A tryptophan on one of the target's helices offers a broad aromatic face to a binder, in a site that also holds small hydrophobic residues and several acidic ones. The target is a bacterial leucine rich repeat variant, and the binder is an antibody Fv.

Target sequence: MGKRKTPEERADEERRYAGASTASSDDEFEPFFTDPNQAIRNVAALNPDASAAVLDRFADDRFWSVRIAVAEHPSTTRETLLRLLETDPRRRGVVHHAARERLEAEGVRFDEDGGIVAE

Starting binder: VH: EVQLVESGGGLVQPGGSLRLSCAASGFFISVYTIHWVRQAPGKGLEWVASISPYEGTTSYADSVKGRFTISADTSKNTAYLQMNSLRAEDTAVYYCARSPFLPNTPYLKDRGTPINYWGQGTLVTVSS VL: DIQMTQSPSSLSASVGDRVTITCRASQSISRDLAWYQQKPGKAPKLLIYSASLLQSGVPSRFSGSRSGTDFTLTISSLQPEDFATYYCQQHYSIPLTFGQGTKVEIK

Modelled complex:
């Protein structure tokens, strides 16, 4: 909701935002997977120190922007990228296309139906 | 492949107007932040404006506020820079650029993200 | 506004030389600094972001480091294709700001 926040609530969000941007170990990322503020989860997924394991967990985030951040992160594994693809053509949105772009840059090929070409 | 292609540059008199276009391909502009960055001949880089189409938020450098308007048409996957009241100091190559989206909140400082893709640029010359 | 002061403005070097370029922020920007390479007539190209992370496809001879508000780009062994102008840019907050550039020329 867009109600005005108290000074204490704003200060708490700023601390959590700073924590998300400076986290460096997997344990430090743990609180951000369930943070109610999607911008704070997004910052955590953009954090350059996020490990492959952390990014695999953010791949399940409900916010598309967090999942795009995962698709574009250099530490994200191919296995995680494959999980971001959508097999149902009717559900292929912006996250699917970001993951596909990354996989294509890594040499994975797609047929005209959007399926992966086994090689 | 991610591409940004600028067009619309040219020669214009002081006080005139131009509209620049940035046609994007290989990604959807609706889910990224798009910037205009300019470079005067022989000079450095200067950020001009940004748009995050998903949130509809825009930002402008003080040097162009009130004269330039950034916009996006997501159905055409294209961003625009409307430049009015042009001055000689606006002479530059204008680059379109992309960075990852980061949601704003009204109570946190606007944060940036790194520009990871640039277009080829379009030259605007403002000559009296 | 956050000012980025880059030095030197130009330098001459030979192939194989180690080159360092520095950039100082007027206030804390955390580690949110990018380095770009620009060749004449071309758009800038991202080399390094978050002070030290190498963009995909960028050779490992490029590296970045941070000490407080001082940032350094290092080219460990200069190659012929590295003669260009280099810019730092803070990506911490709007307005985004760039250093004035460092031109690296062949000696």
């Amino acid at each position: 909701m867009g109600k005005r926040k108290t000074p204490e609530e704003r200060a708490d969000e700023e601390r959590r935002y700073a924590g998300a941007s400076t986290a460096s170990s997997d344990d430090e990322f743990e609180p951000f997977f369930t943070d109610p503020n999607q911008a704070i989860r997004n910052v955590a997924a953009l954090n350059p120190d996020a490990s492959a394991a952390v990014l695999d967990r953010f791949a399940d985030d409900r916010f598309w922007s967090v999942r795009i951040a995962v698709a574009e992160h250099p530490s994200t594994t191919r296995e995680t990228l494959l999980r971001l693809l959508e097999t149902d053509p009717r559900r292929r949105g912006v996250v699917h296309h970001a993951a596909r772009e990354r996989l294509e840059a890594e040499g994975v090929r797609f047929d005209e139906d959007g399926g992966i070409v086994a090689e | 492949e991610v591409q940004l292609v600028e067009s619309g540059g040219g020669l214009v008199q002081p006080g005139g107007s131009l509209r620049l276009s940035c046609a994007a391909s290989g990604f959807f502009i609706s889910v990224y932040t798009i910037h205009w960055v300019r470079q005067a001949p022989g000079k450095g880089l200067e950020w001009v404006a940004s748009i995050s189409p998903y949130e509809g938020t825009t930002s402008y450098a003080d040097s162009v506020k009130g004269r330039f308007t950034i916009s996006a048409d997501t159905s055409k996957n294209t961003a625009y820079l409307q430049m009015n009241s042009l001055r000689a100091e606006d002479t530059a190559v204008y680059y379109c650029a992309r960075s990852p989206f980061l949601p704003n909140t009204p109570y946190l400082k606007d944060r940036g993200t790194p520009i990871n893709y640039w277009g080829q640029g379009t030259l605007v010359t403002v000559s009296s | 506004d956050i000012q980025m002061t880059q030095s030197p403005s130009s330098l001459s070097a030979s192939v194989g030389d180690r080159v360092t370029i520095t950039c100082r922020a007027s206030q804390s920007i955390s580690r949110d600094l990018a380095w770009y390479q620009q060749k004449p007539g071309k758009a800038p190209k991202l080399l390094i972001y978050s002070a030290s992370l190498l963009q995909s496809g960028v050779p490992s001879r490029f590296s970045g480091s941070r000490s407080g508000t001082d940032f350094t780009l290092t080219i460990s062994s200069l190659q012929p294709e590295d003669f260009a102008t280099y810019y730092c840019q803070q990506h911490y907050s709007i307005p985004l700001t760039f250093g004035q550039g460092t031109k690296v020329e062949i000696k």

Binder residues are marked VH or VL, and numbering runs sequentially along each chain. At the outset, that tryptophan, target W64, meets VH V31, Y54 and F101. Each candidate mutates the parent sequence, meaning the best design so far. All structures and binding changes here are computed predictions, not measurements.

## Candidate 1

Does VH Y54F/R111N impair binding to the target? Yes, predicted binding is impaired, and the parent sequence stays.

VH Y54 originally rests against target W64, and VH R111 against target Y17. The candidate, lacking a hydroxyl and a long cationic side chain, cannot be placed reliably, and either mutation could be responsible.

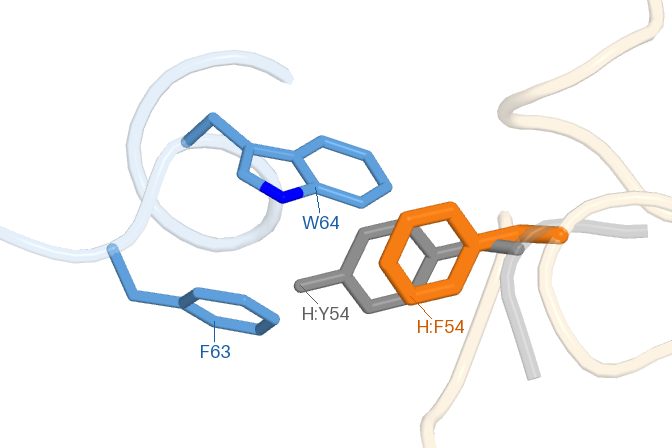
VH Y54F beside target F63 and W64, with the old side chain gray, the new one orange and target residues blue. The close-ups each come from a single predicted structure, whose polar contacts are dashed; only those that persist from model to model count as bonds in the text.

## Candidate 2

Could VH D110G boost affinity for the target? Yes, it is predicted to, and it enters the parent sequence.

Neither residue holds a steady target contact. Elsewhere, VH P100 gains target E72, while VH V31, P103 and Y107 lose packing against target I68, F63 and R10, respectively. These contacts do not explain the gain, though removing a charge or freeing the backbone may help CDR-H3 settle.

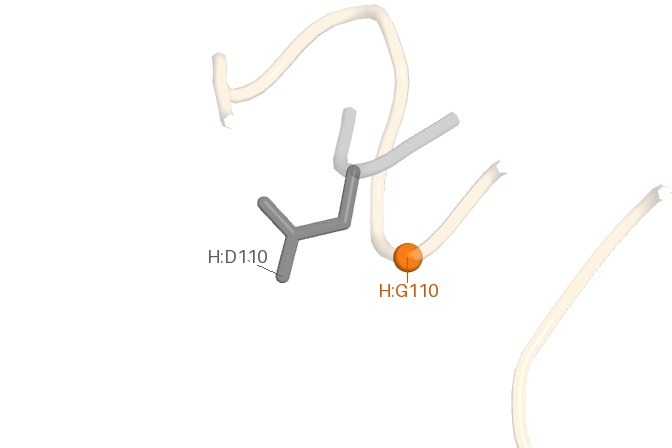
VH D110G, with no target residue near enough to draw.

## Candidate 3

Any binding penalty from VH Y107K with VL R31S? Yes, a large predicted penalty, so both are dropped.

VH Y107 lies against target E14 and Y17 and hydrogen-bonds to the backbone of R10. VL R31 touches target P48 and forms a salt bridge with D49. No dependable pose emerges for the candidate, perhaps for want of the ring, the charge pair or both.

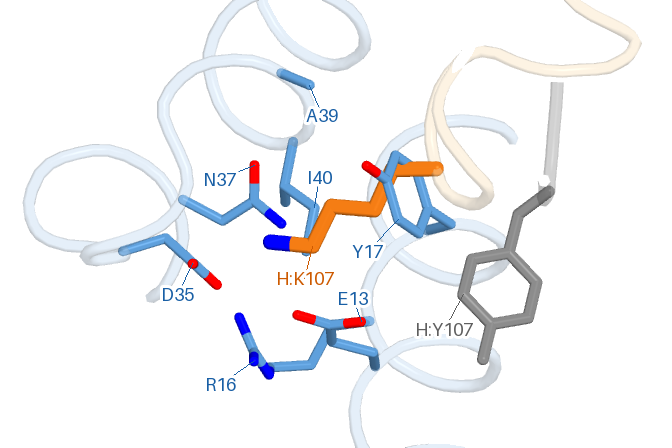
VH Y107K overlaid on the parent's pose, near target E13, R16 and Y17.

## Candidate 4

Does VH Y32D impair binding? Yes, severely in the prediction, and it is discarded.

VH Y32, in CDR-H1, covers target I68, whereas the aspartate version has no trustworthy placement. The likely cost is twofold: hydrophobic packing disappears, and a negative charge arrives near target E72 and E101.

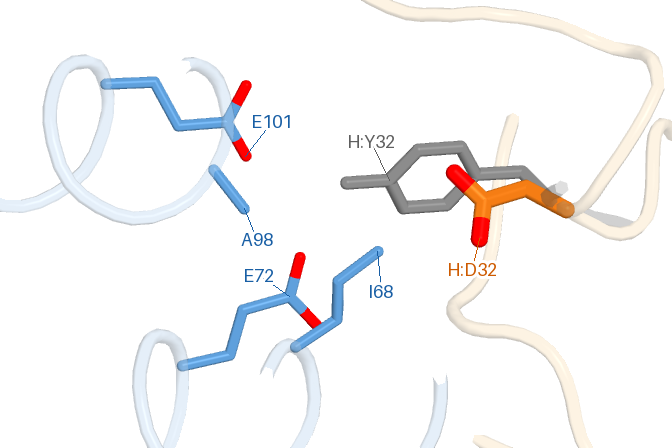
VH Y32D overlaid on the parent's pose, near target I68, E72 and E101.

## Candidate 5

Could VH V31L strengthen binding? No, it is expected to weaken binding greatly, so valine stays.

VH V31 nestles against target W64 and V94, and with leucine the pose becomes uncertain. Both side chains are hydrophobic, which suggests that the space suits valine's shorter shape.

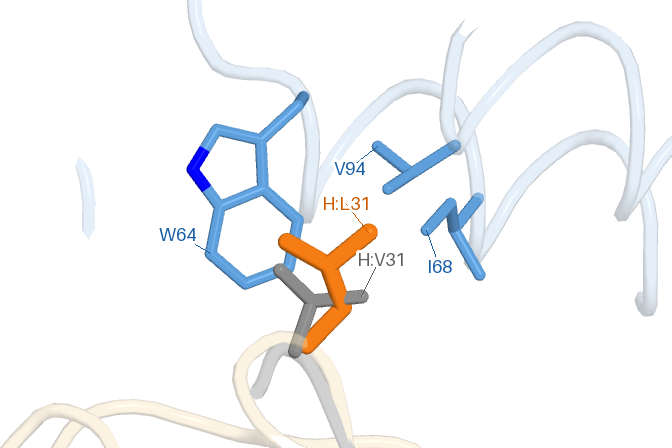
VH V31L overlaid on the parent's pose, among target W64, I68 and V94.

## Candidate 6

Any penalty from VH P103R with VL S50T? Yes, modelled binding falls steeply, and neither is kept.

VH P103 fits against target A39 and N42, and VL S50 against target P48. The candidate has no reliable pose. Arginine may crowd the site or loosen a turn that proline holds, but threonine's extra methyl could also contribute.

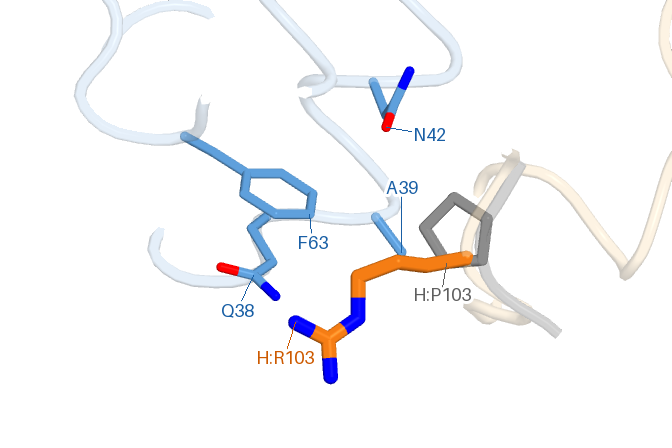
VH P103R overlaid on the parent's pose, near target A39, N42 and F63.

## Candidate 7

Does VH R98D with VL S56P impair binding? Yes, predicted binding is far weaker, and the parent sequence stands.

VH R98 forms salt bridges with target E72 and E101, while VL S56 hydrogen-bonds to target E106. The candidate's contacts cannot be established. Aspartate plausibly turns attraction into repulsion, although the lost serine hydroxyl may matter too.

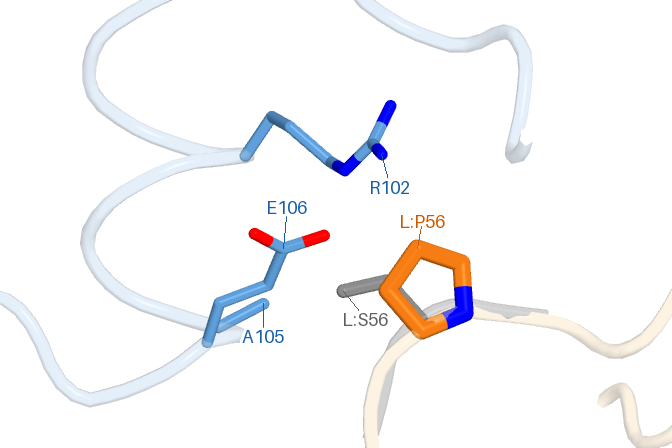
VL S56P overlaid on the parent's pose, near target R102, A105 and E106.

## Candidate 8

Could VH P106E/R111P boost affinity? Yes, computed binding improves, and both mutations are carried forward.

VH position 106 has no steady contact before or after. At VH 111, a hydrogen bond to target S21 gives way to packing against S21 and V43. VH L102, P103 and Y107 gain packing with target N42, F63 and R10, respectively, while VH P100 loses target E72, and VH T105 and Y107 lose target Y17. Relocating a proline may reshape CDR-H3 favorably, but neither mutation can take sole credit.

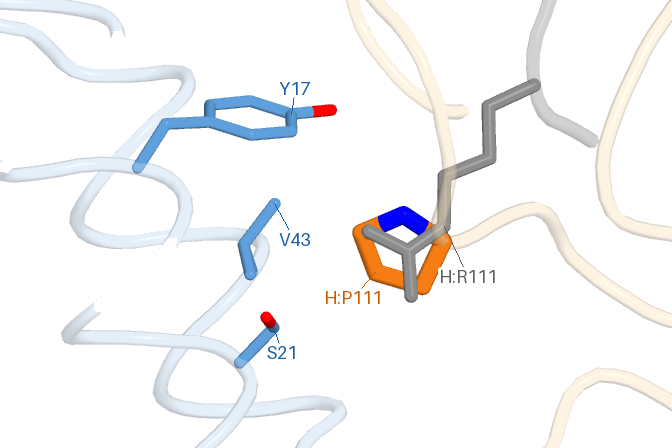
VH R111P near target Y17, S21 and V43, with the old binder overlaid on the new pose.

## Candidate 9

Any binding penalty from VH Y54H/F101N? Yes, a heavy one is predicted, and the pair is rejected.

Both original rings press against target W64, and VH F101 also reaches target S65. Their smaller, more polar replacements yield no convincing pose, probably because they cover the tryptophan poorly.

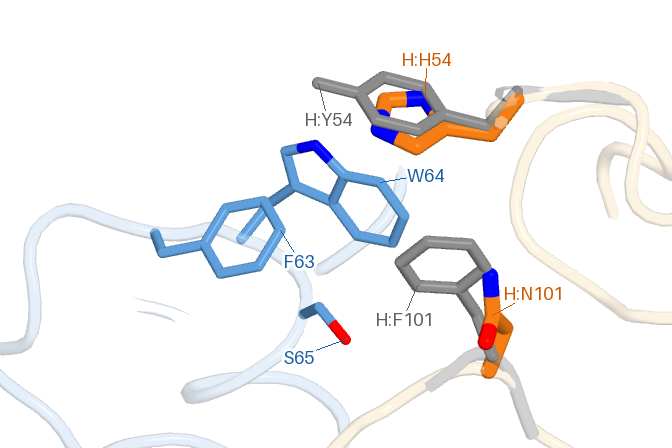
VH Y54H/F101N overlaid on the parent's pose, beside target F63, W64 and S65.

## Candidate 10

Does VH F101L with VL R31I impair binding? Yes, modelled binding suffers badly, so neither is retained.

VH F101 contacts target W64 and S65. VL R31 hydrogen-bonds to target N47 and the S21 backbone, leans on P48 and pairs with D49. The candidate cannot be positioned with confidence. Leucine lacks a flat ring and isoleucine lacks polar groups, so either could account for the drop.

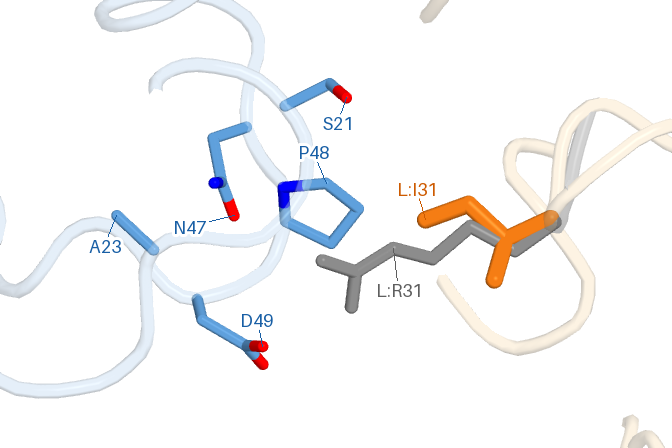
VL R31I overlaid on the parent's pose, near target S21, N47, P48 and D49.

## Candidate 11

Could VH P100L/N116R strengthen binding? Yes, it is expected to, and both join the parent sequence.

The old residues only graze target E72. Both new ones pack against it, and VH R116 adds a salt bridge. VH Y32 trades its hydrogen bond to target E72 for contact with I68, while VH F28 and L102 lose target H97 and N42, respectively. Longer reach and complementary charge probably outweigh those losses, though each mutation's share is unknown.

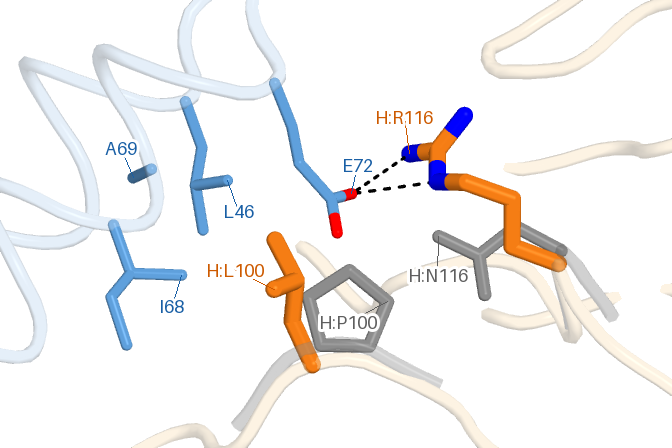
VH P100L/N116R near target L46, I68, A69 and E72.

## Candidate 12

Any penalty from VH Y54W/F101L? Yes, a large one in predicted binding, and the pair is set aside.

Tryptophan at VH 54 keeps target W64 but loses F63. Leucine at VH 101 leaves target W64 and S65 and merely brushes N42 and L46. VH L100 gains target I68 and A69, but VH P103 loses target A39 and N42, and VH Y107 loses target R10. Together, the mutations appear to displace CDR-H3.

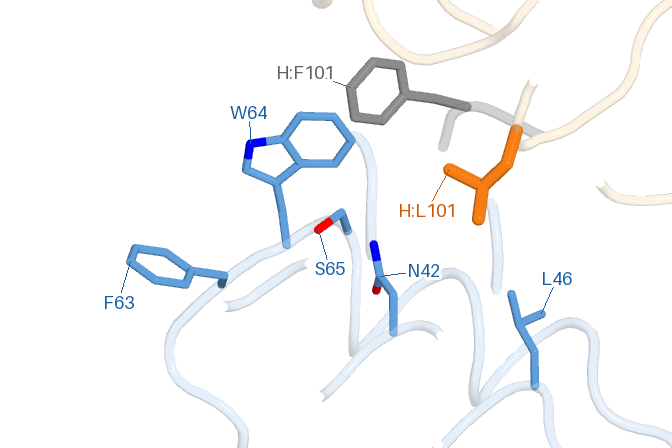
VH F101L with target N42, L46, F63, W64 and S65.

## Candidate 13

Does VH P103L impair binding? Yes, computed binding drops sharply, so proline remains.

Proline sits against target A39 and N42, while leucine gives no credible pose. This mutation comes alone, so the position itself matters, probably through proline's compactness or its constraint on the backbone.

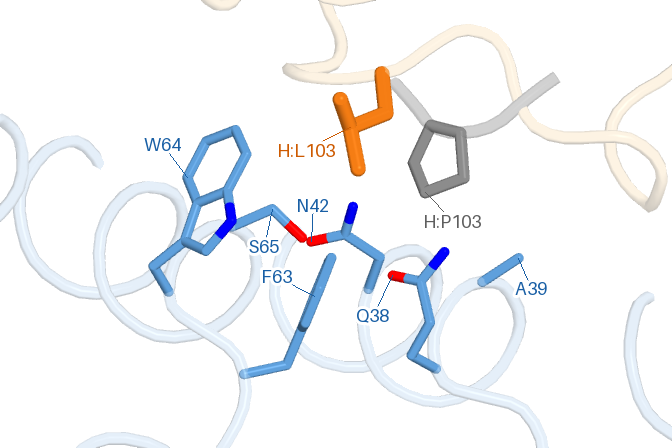
VH P103L near target Q38, A39, N42 and F63.

## Candidate 14

Could VH Y107H boost affinity? No, predicted binding stays about level, and the parent sequence is unchanged.

Histidine preserves tyrosine's packing against target R10 and its hydrogen bond to E13, but gives up E14. A smaller aromatic ring that can hydrogen-bond seems sufficient here.

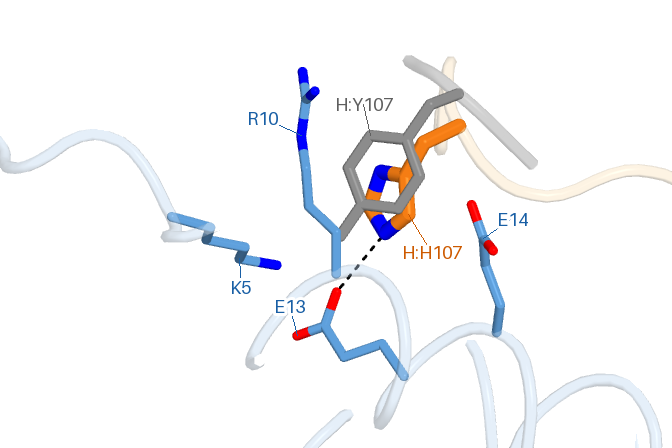
VH Y107H near target K5, R10, E13 and E14.

## Candidate 15

Any binding penalty from VH P103K/Y117F? Yes, a severe one is expected, and neither is adopted.

VH P103 contacts target A39 and N42, whereas VH Y117 only skims target E101. The candidate's placement is unresolved. Losing proline is the likelier cause, given the arginine and leucine results, although VH Y117F is not tested alone.

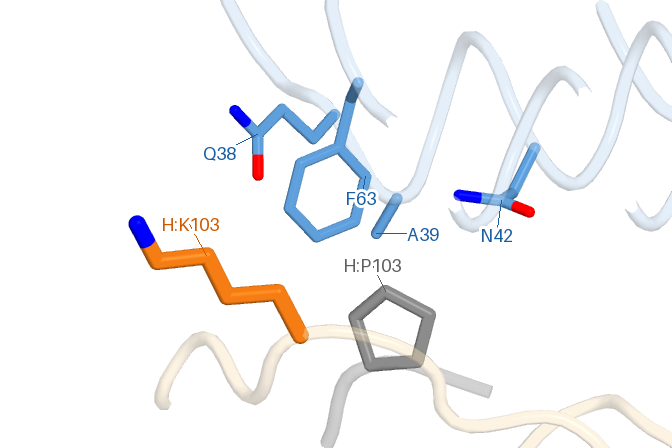
VH P103K near target Q38, A39, N42 and F63.

## Candidate 16

Does VH T105I with VL R31V impair binding? Yes, modelled binding is weaker, and both are left out.

Isoleucine turns a faint touch on target Y17 and A39 into real packing, but valine keeps none of arginine's contacts with target S21, N47, P48 and D49. VH P111 also loses target Y17, and VL L53 loses target P48. The added packing apparently cannot make up for these losses.

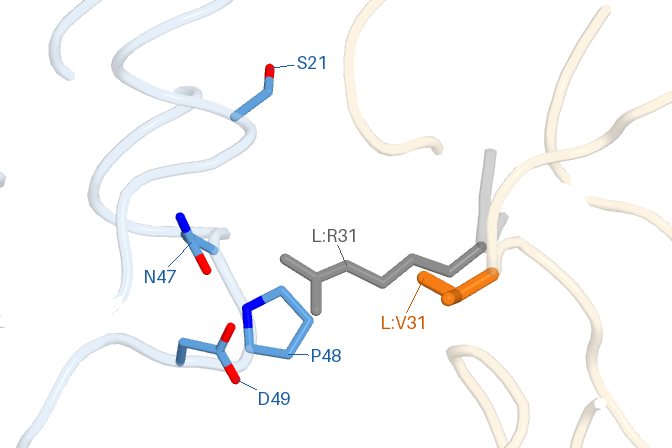
VL R31V near target S21, N47, P48 and D49.

## What the predictions favor

The best design is candidate 11, which carries VH P100L/P106E/D110G/R111P/N116R. It is predicted to bind far better than the starting binder, with a confidently modelled interface.

Final sequence: VH: EVQLVESGGGLVQPGGSLRLSCAASGFFISVYTIHWVRQAPGKGLEWVASISPYEGTTSYADSVKGRFTISADTSKNTAYLQMNSLRAEDTAVYYCARSLFLPNTEYLKGPGTPIRYWGQGTLVTVSS VL: DIQMTQSPSSLSASVGDRVTITCRASQSISRDLAWYQQKPGKAPKLLIYSASLLQSGVPSRFSGSRSGTDFTLTISSLQPEDFATYYCQQHYSIPLTFGQGTKVEIK

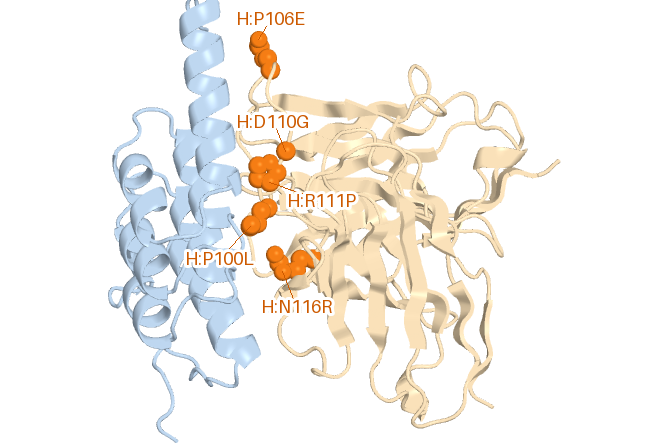
The final complex, with the target pale blue, the binder pale orange and side chains that differ from the start as orange spheres.

Around target W64, the predictions favor closely fitted hydrophobic cover: a small valine at VH 31 and the aromatic rings of VH Y54 and F101, with VH Y32 over nearby target I68. At the acidic patches they favor arginine, with VH R98 bridging target E72 and E101, VH R116 joining VH L100 at target E72, and VL R31 engaging target D49 and its neighbors.

Within CDR-H3, they favor proline at VH 103 against target A39 and N42, a hydrogen-bonding ring such as tyrosine or histidine at VH 107, and glycine at VH 110. Proline at VH 111, tested only alongside VH E106, covers target Y17 and V43.

They argue against acidic side chains facing target E72 and E101, extra bulk at VH 31 and long replacements for VH P103. Giving up the ring of VH F101 or the arginine at VL 31 also looks costly, though that evidence comes entirely from paired mutations.